# Substitutions in a minibinder against CheW

A phenylalanine on a β-strand, with isoleucine and valine nearby and charged side chains around them, marked the site on the target, the chemotaxis protein CheW from Gammaproteobacteria. Structures and binding outcomes alike came from computation, with nothing measured in an experiment.

Target sequence: MSEETKTKMKLLKFSLAGDYYLLAIDVISEILRYQPVTKVPTIPEVVHGVLNLRGKYIPVIDLAKRLVIDKDIEITEKTCIVVTECHSEDDNVTVGLIIDEVSDFLEIEHESVAPPPKFGHSIAAELIEGMTRIDGDDYLILNVDKLLDLQQLIELLESLKDDEEAQASA

Starting binder, 74 residues: QPPDYKRLFKARDEKGKIKMLFFIDGDIVTIYDENFEKIDKTKMKFENPHIVRVEYGGKVYYLDLDTYEIIEEQ

Predicted starting complex, target first:
Amino acid sequence: MSEETKTKMKLLKFSLAGDYYLLAIDVISEILRYQPVTKVPTIPEVVHGVLNLRGKYIPVIDLAKRLVIDKDIEITEKTCIVVTECHSEDDNVTVGLIIDEVSDFLEIEHESVAPPPKFGHSIAAELIEGMTRIDGDDYLILNVDKLLDLQQLIELLESLKDDEEAQASA
Amino acid sequence: QPPDYKRLFKARDEKGKIKMLFFIDGDIVTIYDENFEKIDKTKMKFENPHIVRVEYGGKVYYLDLDTYEIIEEQ
């Protein structure tokens, strides 16, 4: 019902590996300064590690790697983790996305959003919610719900909870 | 050492629509209105180690750095 009343989109503009991207503010719960994460063996390659945020484990995603950007990101004092909610059918998972820097917050007309561009055989195209032009430049709006296999992340998080309970019992 | 915070605060009206944003970056608070236009930029002022006090438009906002909650003064 609330979808019909939205004429505007509110977005985070951020930098990643030398380019700018957009993400809907409504999926963002927090933005954190980058902090070291716990590496976990046998996790998906694009998962940088896990972060304990107020007692809950959050998988932290190497977003540049997920988008198949041919450039490694560098952790600096500007590096952030954007905490988002990812949804698929009956599942949801909170994930952190590594970005290089928060650039700005802005609003656009929903009608200015064009369909995802056609990229040859780029896997990144499925991760794009749409595109929009701002001040003469085109920007991609990312679809957080498509970033990862949520079932795989849920299994990872459950295994971490099981290990924690086993250590506490020992 | 100066604080180096990155914190997003979303102030919502009674219908759940965002009426203001506060973004803390380092020791600076940037304030955005309901159209996400930047309307102020001010140096961070602590009420206590956990709470940042921001004054704008005759109102006072308390930003809880731990919970990300906003308390508006009446």

Each round altered the reference, meaning the best design so far. Substitutions always refer to the binder.

## Round 1: D4N

Binder Asp4, in a loop near the N-terminus, formed a salt bridge with target Arg33. With asparagine there, the design scored below the reference. The model found no reliable docking arrangement, possibly because the neutral amide gave up a charge pair that this design depended on.

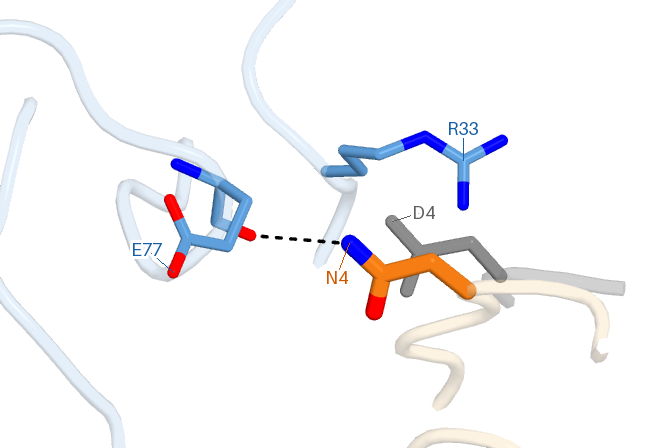
D4N beside target Arg33 and Glu77, with the old side chain in gray, the new one in orange and target residues in blue. Throughout, dashed lines are the polar contacts of just the one model drawn; a bond that most other predictions lack is treated as absent in the text.

## Round 2: L8F

Leu8, on the binder's first strand, lay against target Ile31 and Phe105. Phenylalanine sharply reduced predicted binding and left the placement uncertain. Both side chains are hydrophobic, so the larger, rigid ring may simply have fitted the space poorly.

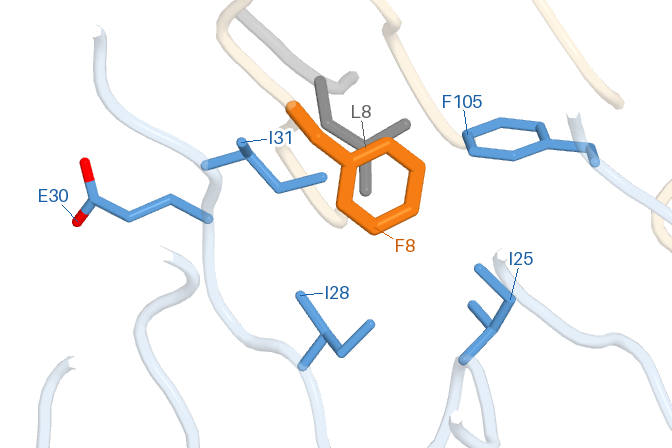
L8F with target Ile25, Ile28, Glu30, Ile31 and Phe105.

## Round 3: R7Y

Arg7, on the same binder strand, only grazed target Ile31. The tyrosine variant was much less likely to bind, by the model, and had no dependable pose. So faint an original contact did not explain the drop.

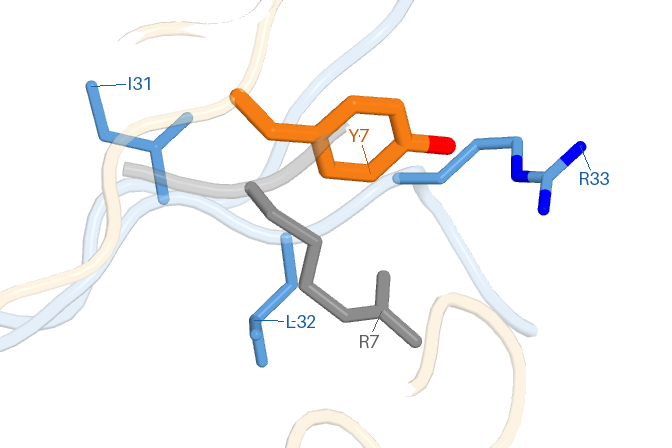
R7Y near target Ile31, Leu32 and Arg33.

## Round 4: D4P and K38R

Binder Asp4 paired with target Arg33, while binder Lys38, in another loop, brushed target Asp104. The double substitution scored far below the reference and could not be docked with confidence. Proline removes the charge and restricts the backbone, but its effect could not be separated from that of K38R.

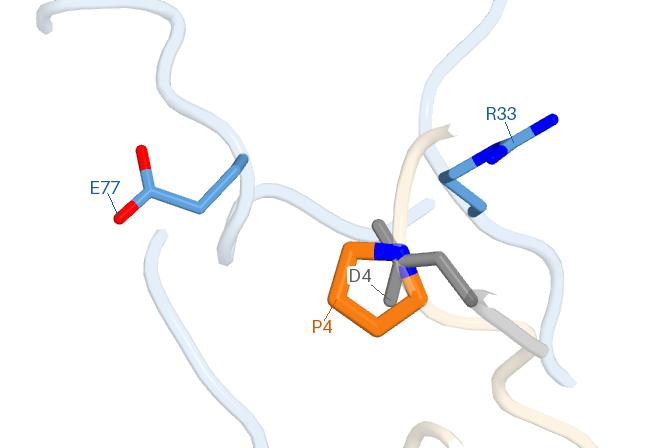
D4P laid onto the earlier design's pose, with target Arg33 and Glu77.

## Round 5: I18D and K38R

Binder loop residue Ile18 rested on target Lys10, and binder Lys38 lay at the fringe of target Asp104. Predicted binding fell steeply, and no convincing complex emerged. Although both new charges looked complementary to the target on paper, the combination did not help, and neither change was tested alone.

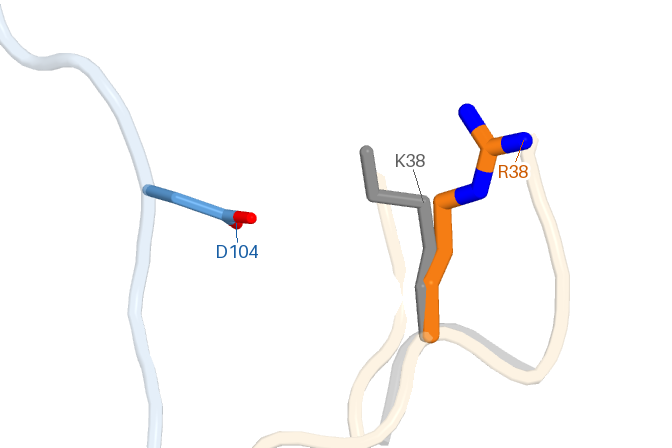
K38R laid onto the earlier design's pose, next to target Asp104.

## Round 6: F23M

Phe23, on the binder's second strand, sat against the hydrophobic patch of target Ile31, Val102 and Phe105. Methionine was expected to reduce affinity greatly. The pose became unreliable, suggesting that a flexible nonpolar chain was a poor stand-in for a flat ring.

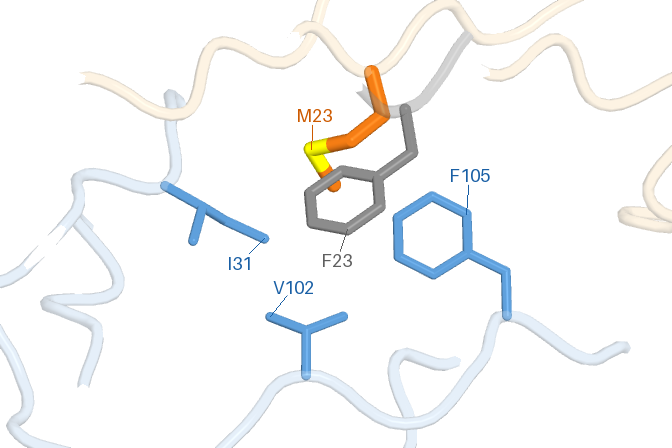
F23M facing target Ile31, Val102 and Phe105.

## Round 7: F23D

Aspartate replaced the same binder ring over target Ile31, Val102 and Phe105. This design scored far below the reference, with no trustworthy placement. A carboxylate covers little nonpolar surface and would probably be costly to bury there.

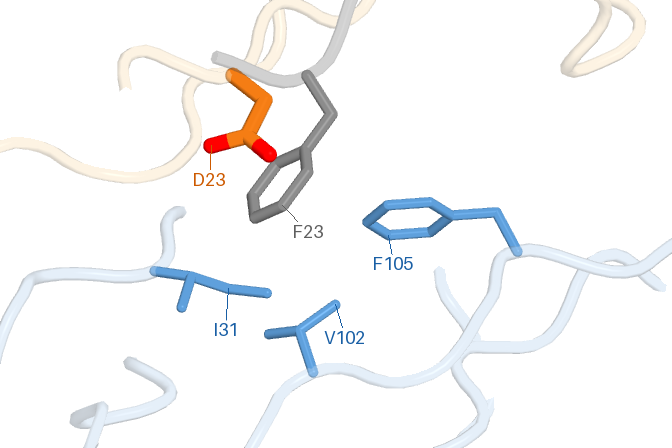
F23D at target Ile31, Val102 and Phe105.

## Round 8: F23V

Valine was next to take the place of binder Phe23 on that patch. Predicted binding was strongly reduced, and the docking was again unresolved. Valine suits strands and is hydrophobic, but it was probably too short to cover the same surface.

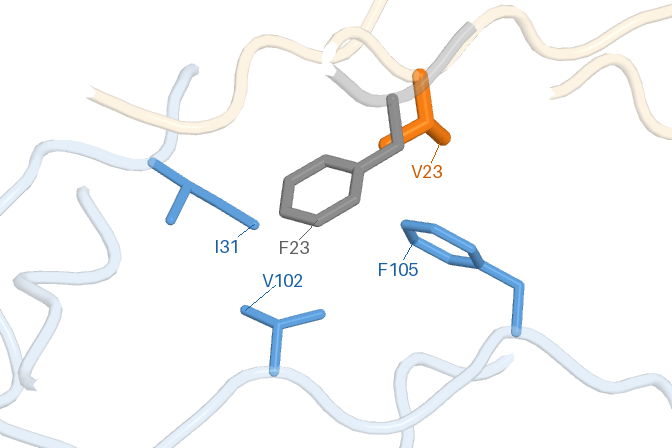
F23V opposite target Ile31, Val102 and Phe105.

## Round 9: K6L and Y32T

Lys6, on the binder's first strand, touched target Arg33, Lys78 and Cys80. Tyr32, on its third strand, hydrogen-bonded to target Asp104 and leaned on Phe105. By the model, the variant was far less likely to bind, and its position was uncertain. Threonine keeps a hydroxyl but lacks tyrosine's reach and ring, though either substitution could have been responsible.

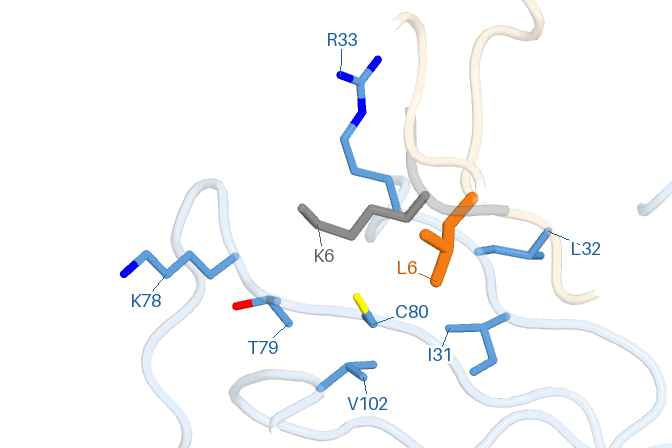
K6L among target residues including Arg33, Lys78 and Cys80.

## Round 10: Y32T and F36I

Binder Tyr32 engaged target Asp104 and Phe105, and binder loop residue Phe36 nestled against target Lys10, Ile25, Phe105 and Leu106. Replacing both reduced predicted binding. No firm pose remained, plausibly because of the aromatic surface lost around target Phe105, but the individual contributions were unknown.

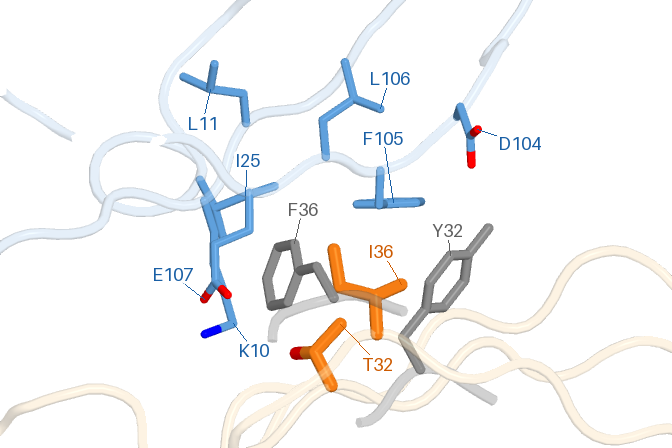
F36I and Y32T with target residues including Lys10, Ile25, Asp104, Phe105 and Leu106.

## Round 11: K10W

Binder Lys10, on the first strand, hydrogen-bonded to the backbone of target Ile25 and Ile28. Tryptophan scored far below the reference and gave no credible docking. A bulky indole probably could not reach backbone carbonyls as lysine's slender, amine-tipped chain did.

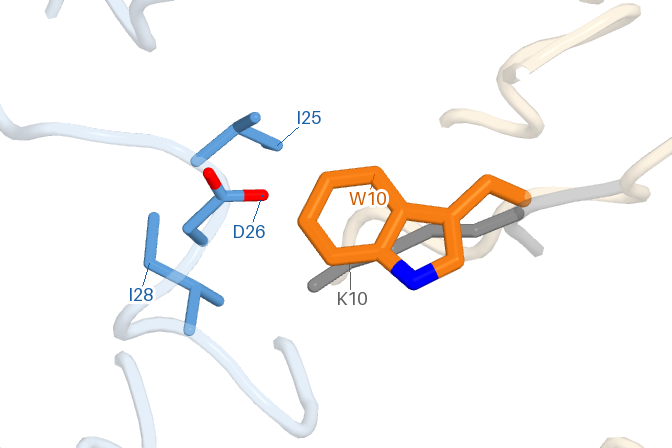
K10W laid onto the earlier design's pose, with target Ile25, Asp26 and Ile28.

## Round 12: D4L and R7K

Binder Asp4 held the salt bridge to target Arg33, and binder Arg7 skimmed target Ile31. Together the substitutions were expected to reduce affinity severely. The model could not settle on a complex. Leucine cannot pair with arginine's charge, but the milder-looking R7K could not be cleared of a role.

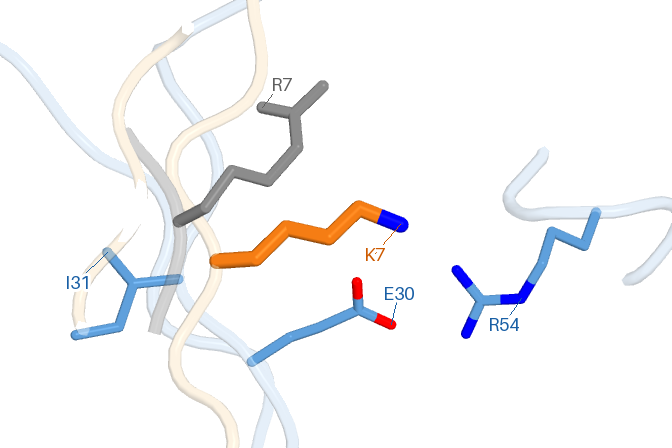
R7K near target Glu30, Ile31 and Arg54.

## Round 13: F36A

Binder Phe36, which contacted target Lys10, Ile25, Phe105 and Leu106, was trimmed to alanine. The design scored below the reference and lacked a reliable pose, so the starting design remained the reference. This isolated change suggested that the ring supplied useful packing.

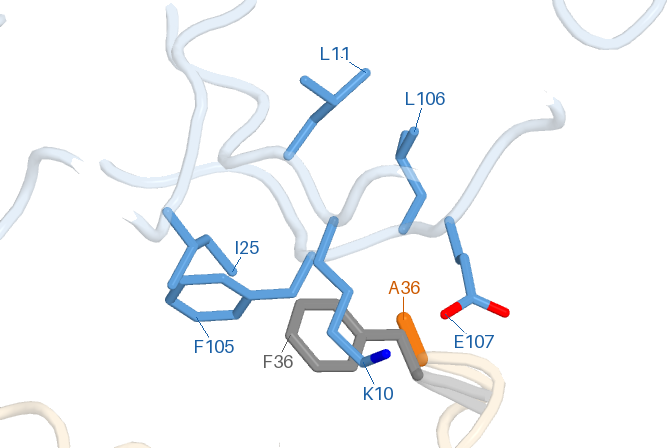
F36A with target residues including Lys10, Ile25, Phe105 and Leu106.

## Round 14: K6A

Binder Lys6 lay against target Arg33, Lys78 and Cys80. With alanine, predicted binding was greatly improved, and the variant became the reference.

Ala6 tucked against target Ile31, Leu32 and Arg33. Binder Tyr5 gained a backbone hydrogen bond to target Arg33, binder Asp25 formed a salt bridge with that arginine, and binder Tyr68 hydrogen-bonded to target Glu30. Removing a long, positive side chain from between positive target residues probably eased both repulsion and crowding.

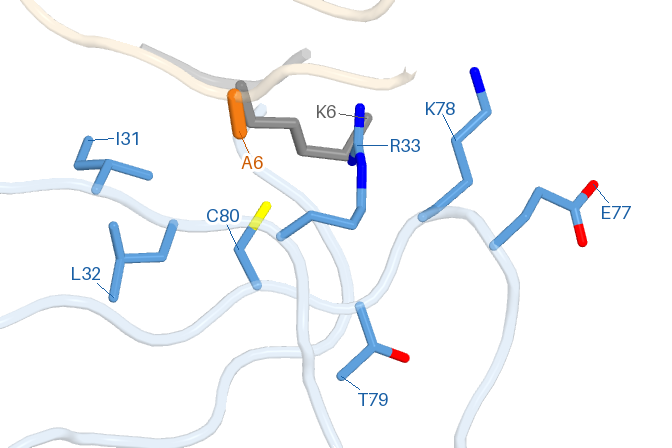
K6A with target residues including Ile31, Leu32, Arg33, Lys78 and Cys80.

## Round 15: D4N

Binder Asp4, still salt-bridged to target Arg33, was changed to asparagine, this time alongside Ala6. The design scored far above the reference and replaced it.

Asn4 lay along target Arg33, hydrogen-bonded to it through both backbone and side chain, and also bonded to the backbone of target Glu77. Binder Tyr68 picked up contact with target Leu32, while binder Ile18 left target Lys10.

The same substitution had reduced predicted binding in round 1. With Lys6 gone and binder Asp25 pairing with Arg33, the charge at position 4 may have become dispensable, favoring an amide that both donates and accepts hydrogen bonds.

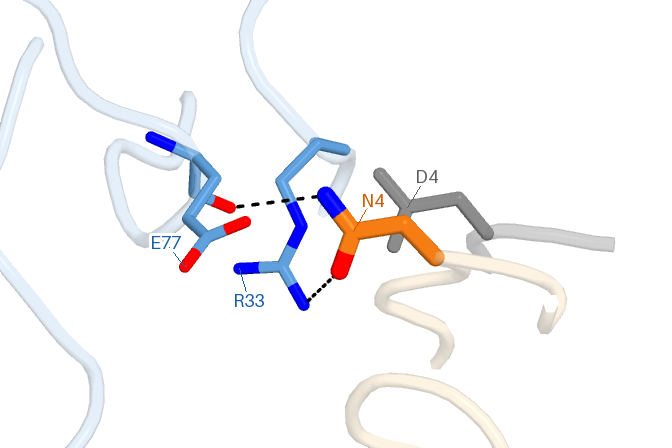
D4N in the Ala6 design, with target Arg33 and Glu77.

## Round 16: N35H and Y68N

Binder loop residue Asn35 made marginal contact with target Lys10 and Glu107, and Tyr68, on the binder's seventh strand, rested on target Glu30 and Leu32. The pair was expected to enhance affinity and was carried forward as the reference.

His35 hydrogen-bonded to target Glu107, while Asn68 kept contact with Glu30 but not Leu32. Binder Asp66 gained a backbone hydrogen bond to target Arg54, and binder Leu21 lost touch with target Ile25. The new polar contacts may have outweighed the lost packing, although neither substitution could be credited alone.

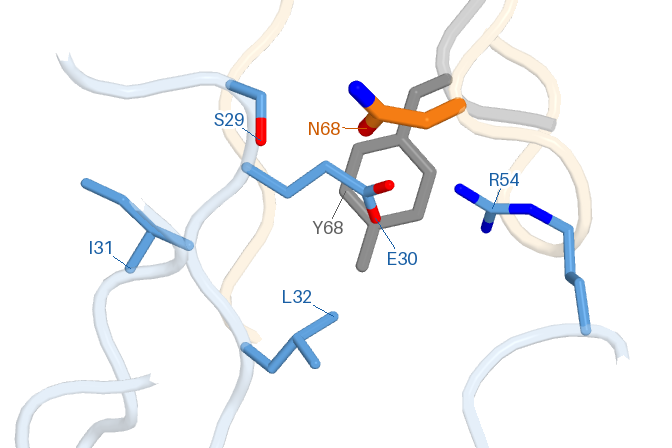
Y68N with target Ser29, Glu30, Ile31, Leu32 and Arg54.

## Round 17: A6W

Binder Ala6 now sat against target Leu32 and Arg33. Tryptophan made the design much less likely to bind, by the model, and was not kept.

Trp6 hydrogen-bonded to target Glu30 and contacted Glu30, Leu32, Leu53 and Arg54. Binder Tyr5 and Arg7 paired backbone to backbone with target Arg33 and Ile31, respectively, but binder Asn4 lost its hold on Arg33. The large ring apparently shifted the strand, and the added contacts did not compensate.

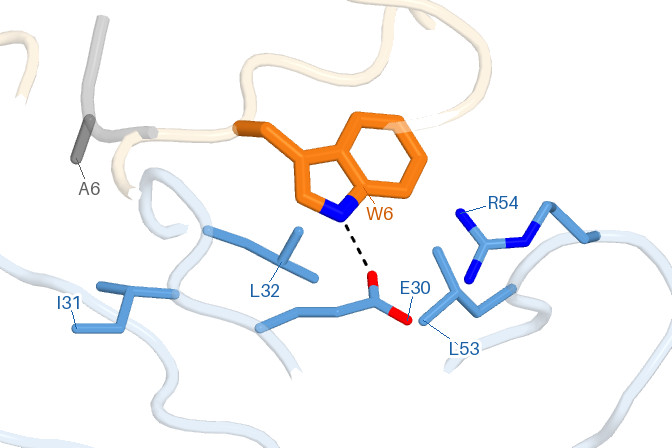
A6W with the old binder laid onto the new pose, showing target Glu30, Ile31, Leu32, Leu53 and Arg54.

## Round 18: F23L

Binder Phe23 still covered target Ile31, Val102 and Phe105. The leucine variant scored far below the reference, which stayed in place.

Leu23 reached Val102 and Phe105 but not Ile31. Binder Tyr5 paired with the backbone of target Arg33 and touched Arg33 and Gln35, while binder Asn4 lost its bonds to that arginine. As with methionine, aspartate and valine, the likely shortcoming was failure to span the patch as the ring did.

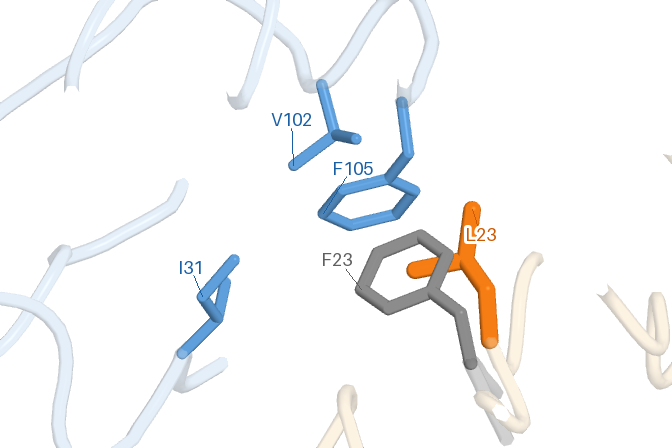
F23L against target Ile31, Val102 and Phe105.

## The resulting design

The best design came from round 16 and carried D4N, K6A, N35H and Y68N. It scored far above the start, with a confidently predicted interface.

Final sequence: QPPNYARLFKARDEKGKIKMLFFIDGDIVTIYDEHFEKIDKTKMKFENPHIVRVEYGGKVYYLDLDTNEIIEEQ

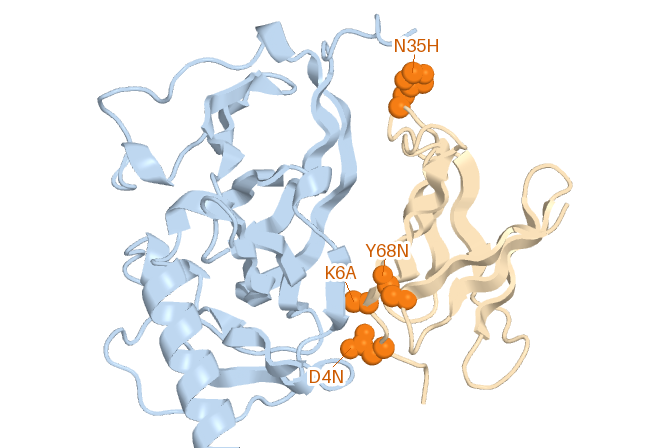
The whole final complex, with the target in pale blue, the binder in pale orange and side chains that differ from the start as orange spheres.

## What CheW wants from a binder

The predictions favored a hydrophobic core around target Ile31, Val102 and Phe105, covered by binder Phe23 and Leu8 and flanked by Leu21, Tyr32 and Phe36. Phenylalanine outperformed every alternative tried at 23 and beat alanine at 36, whereas leucine was preferred to phenylalanine at 8.

Around target Arg33, they favored a small side chain at binder position 6 and, once that was present, asparagine at 4, with binder Asp25 supplying the counter-charge. Elsewhere, binder Lys10 bonded to the target backbone, binder Lys38 paired with target Asp104, and binder His35 and Asn68 were favored as a pair near target Glu107 and Glu30.

The modelled results argued against lysine or tryptophan at binder position 6, tyrosine at 7, tryptophan at 10, and giving up the rings at 23 or 36.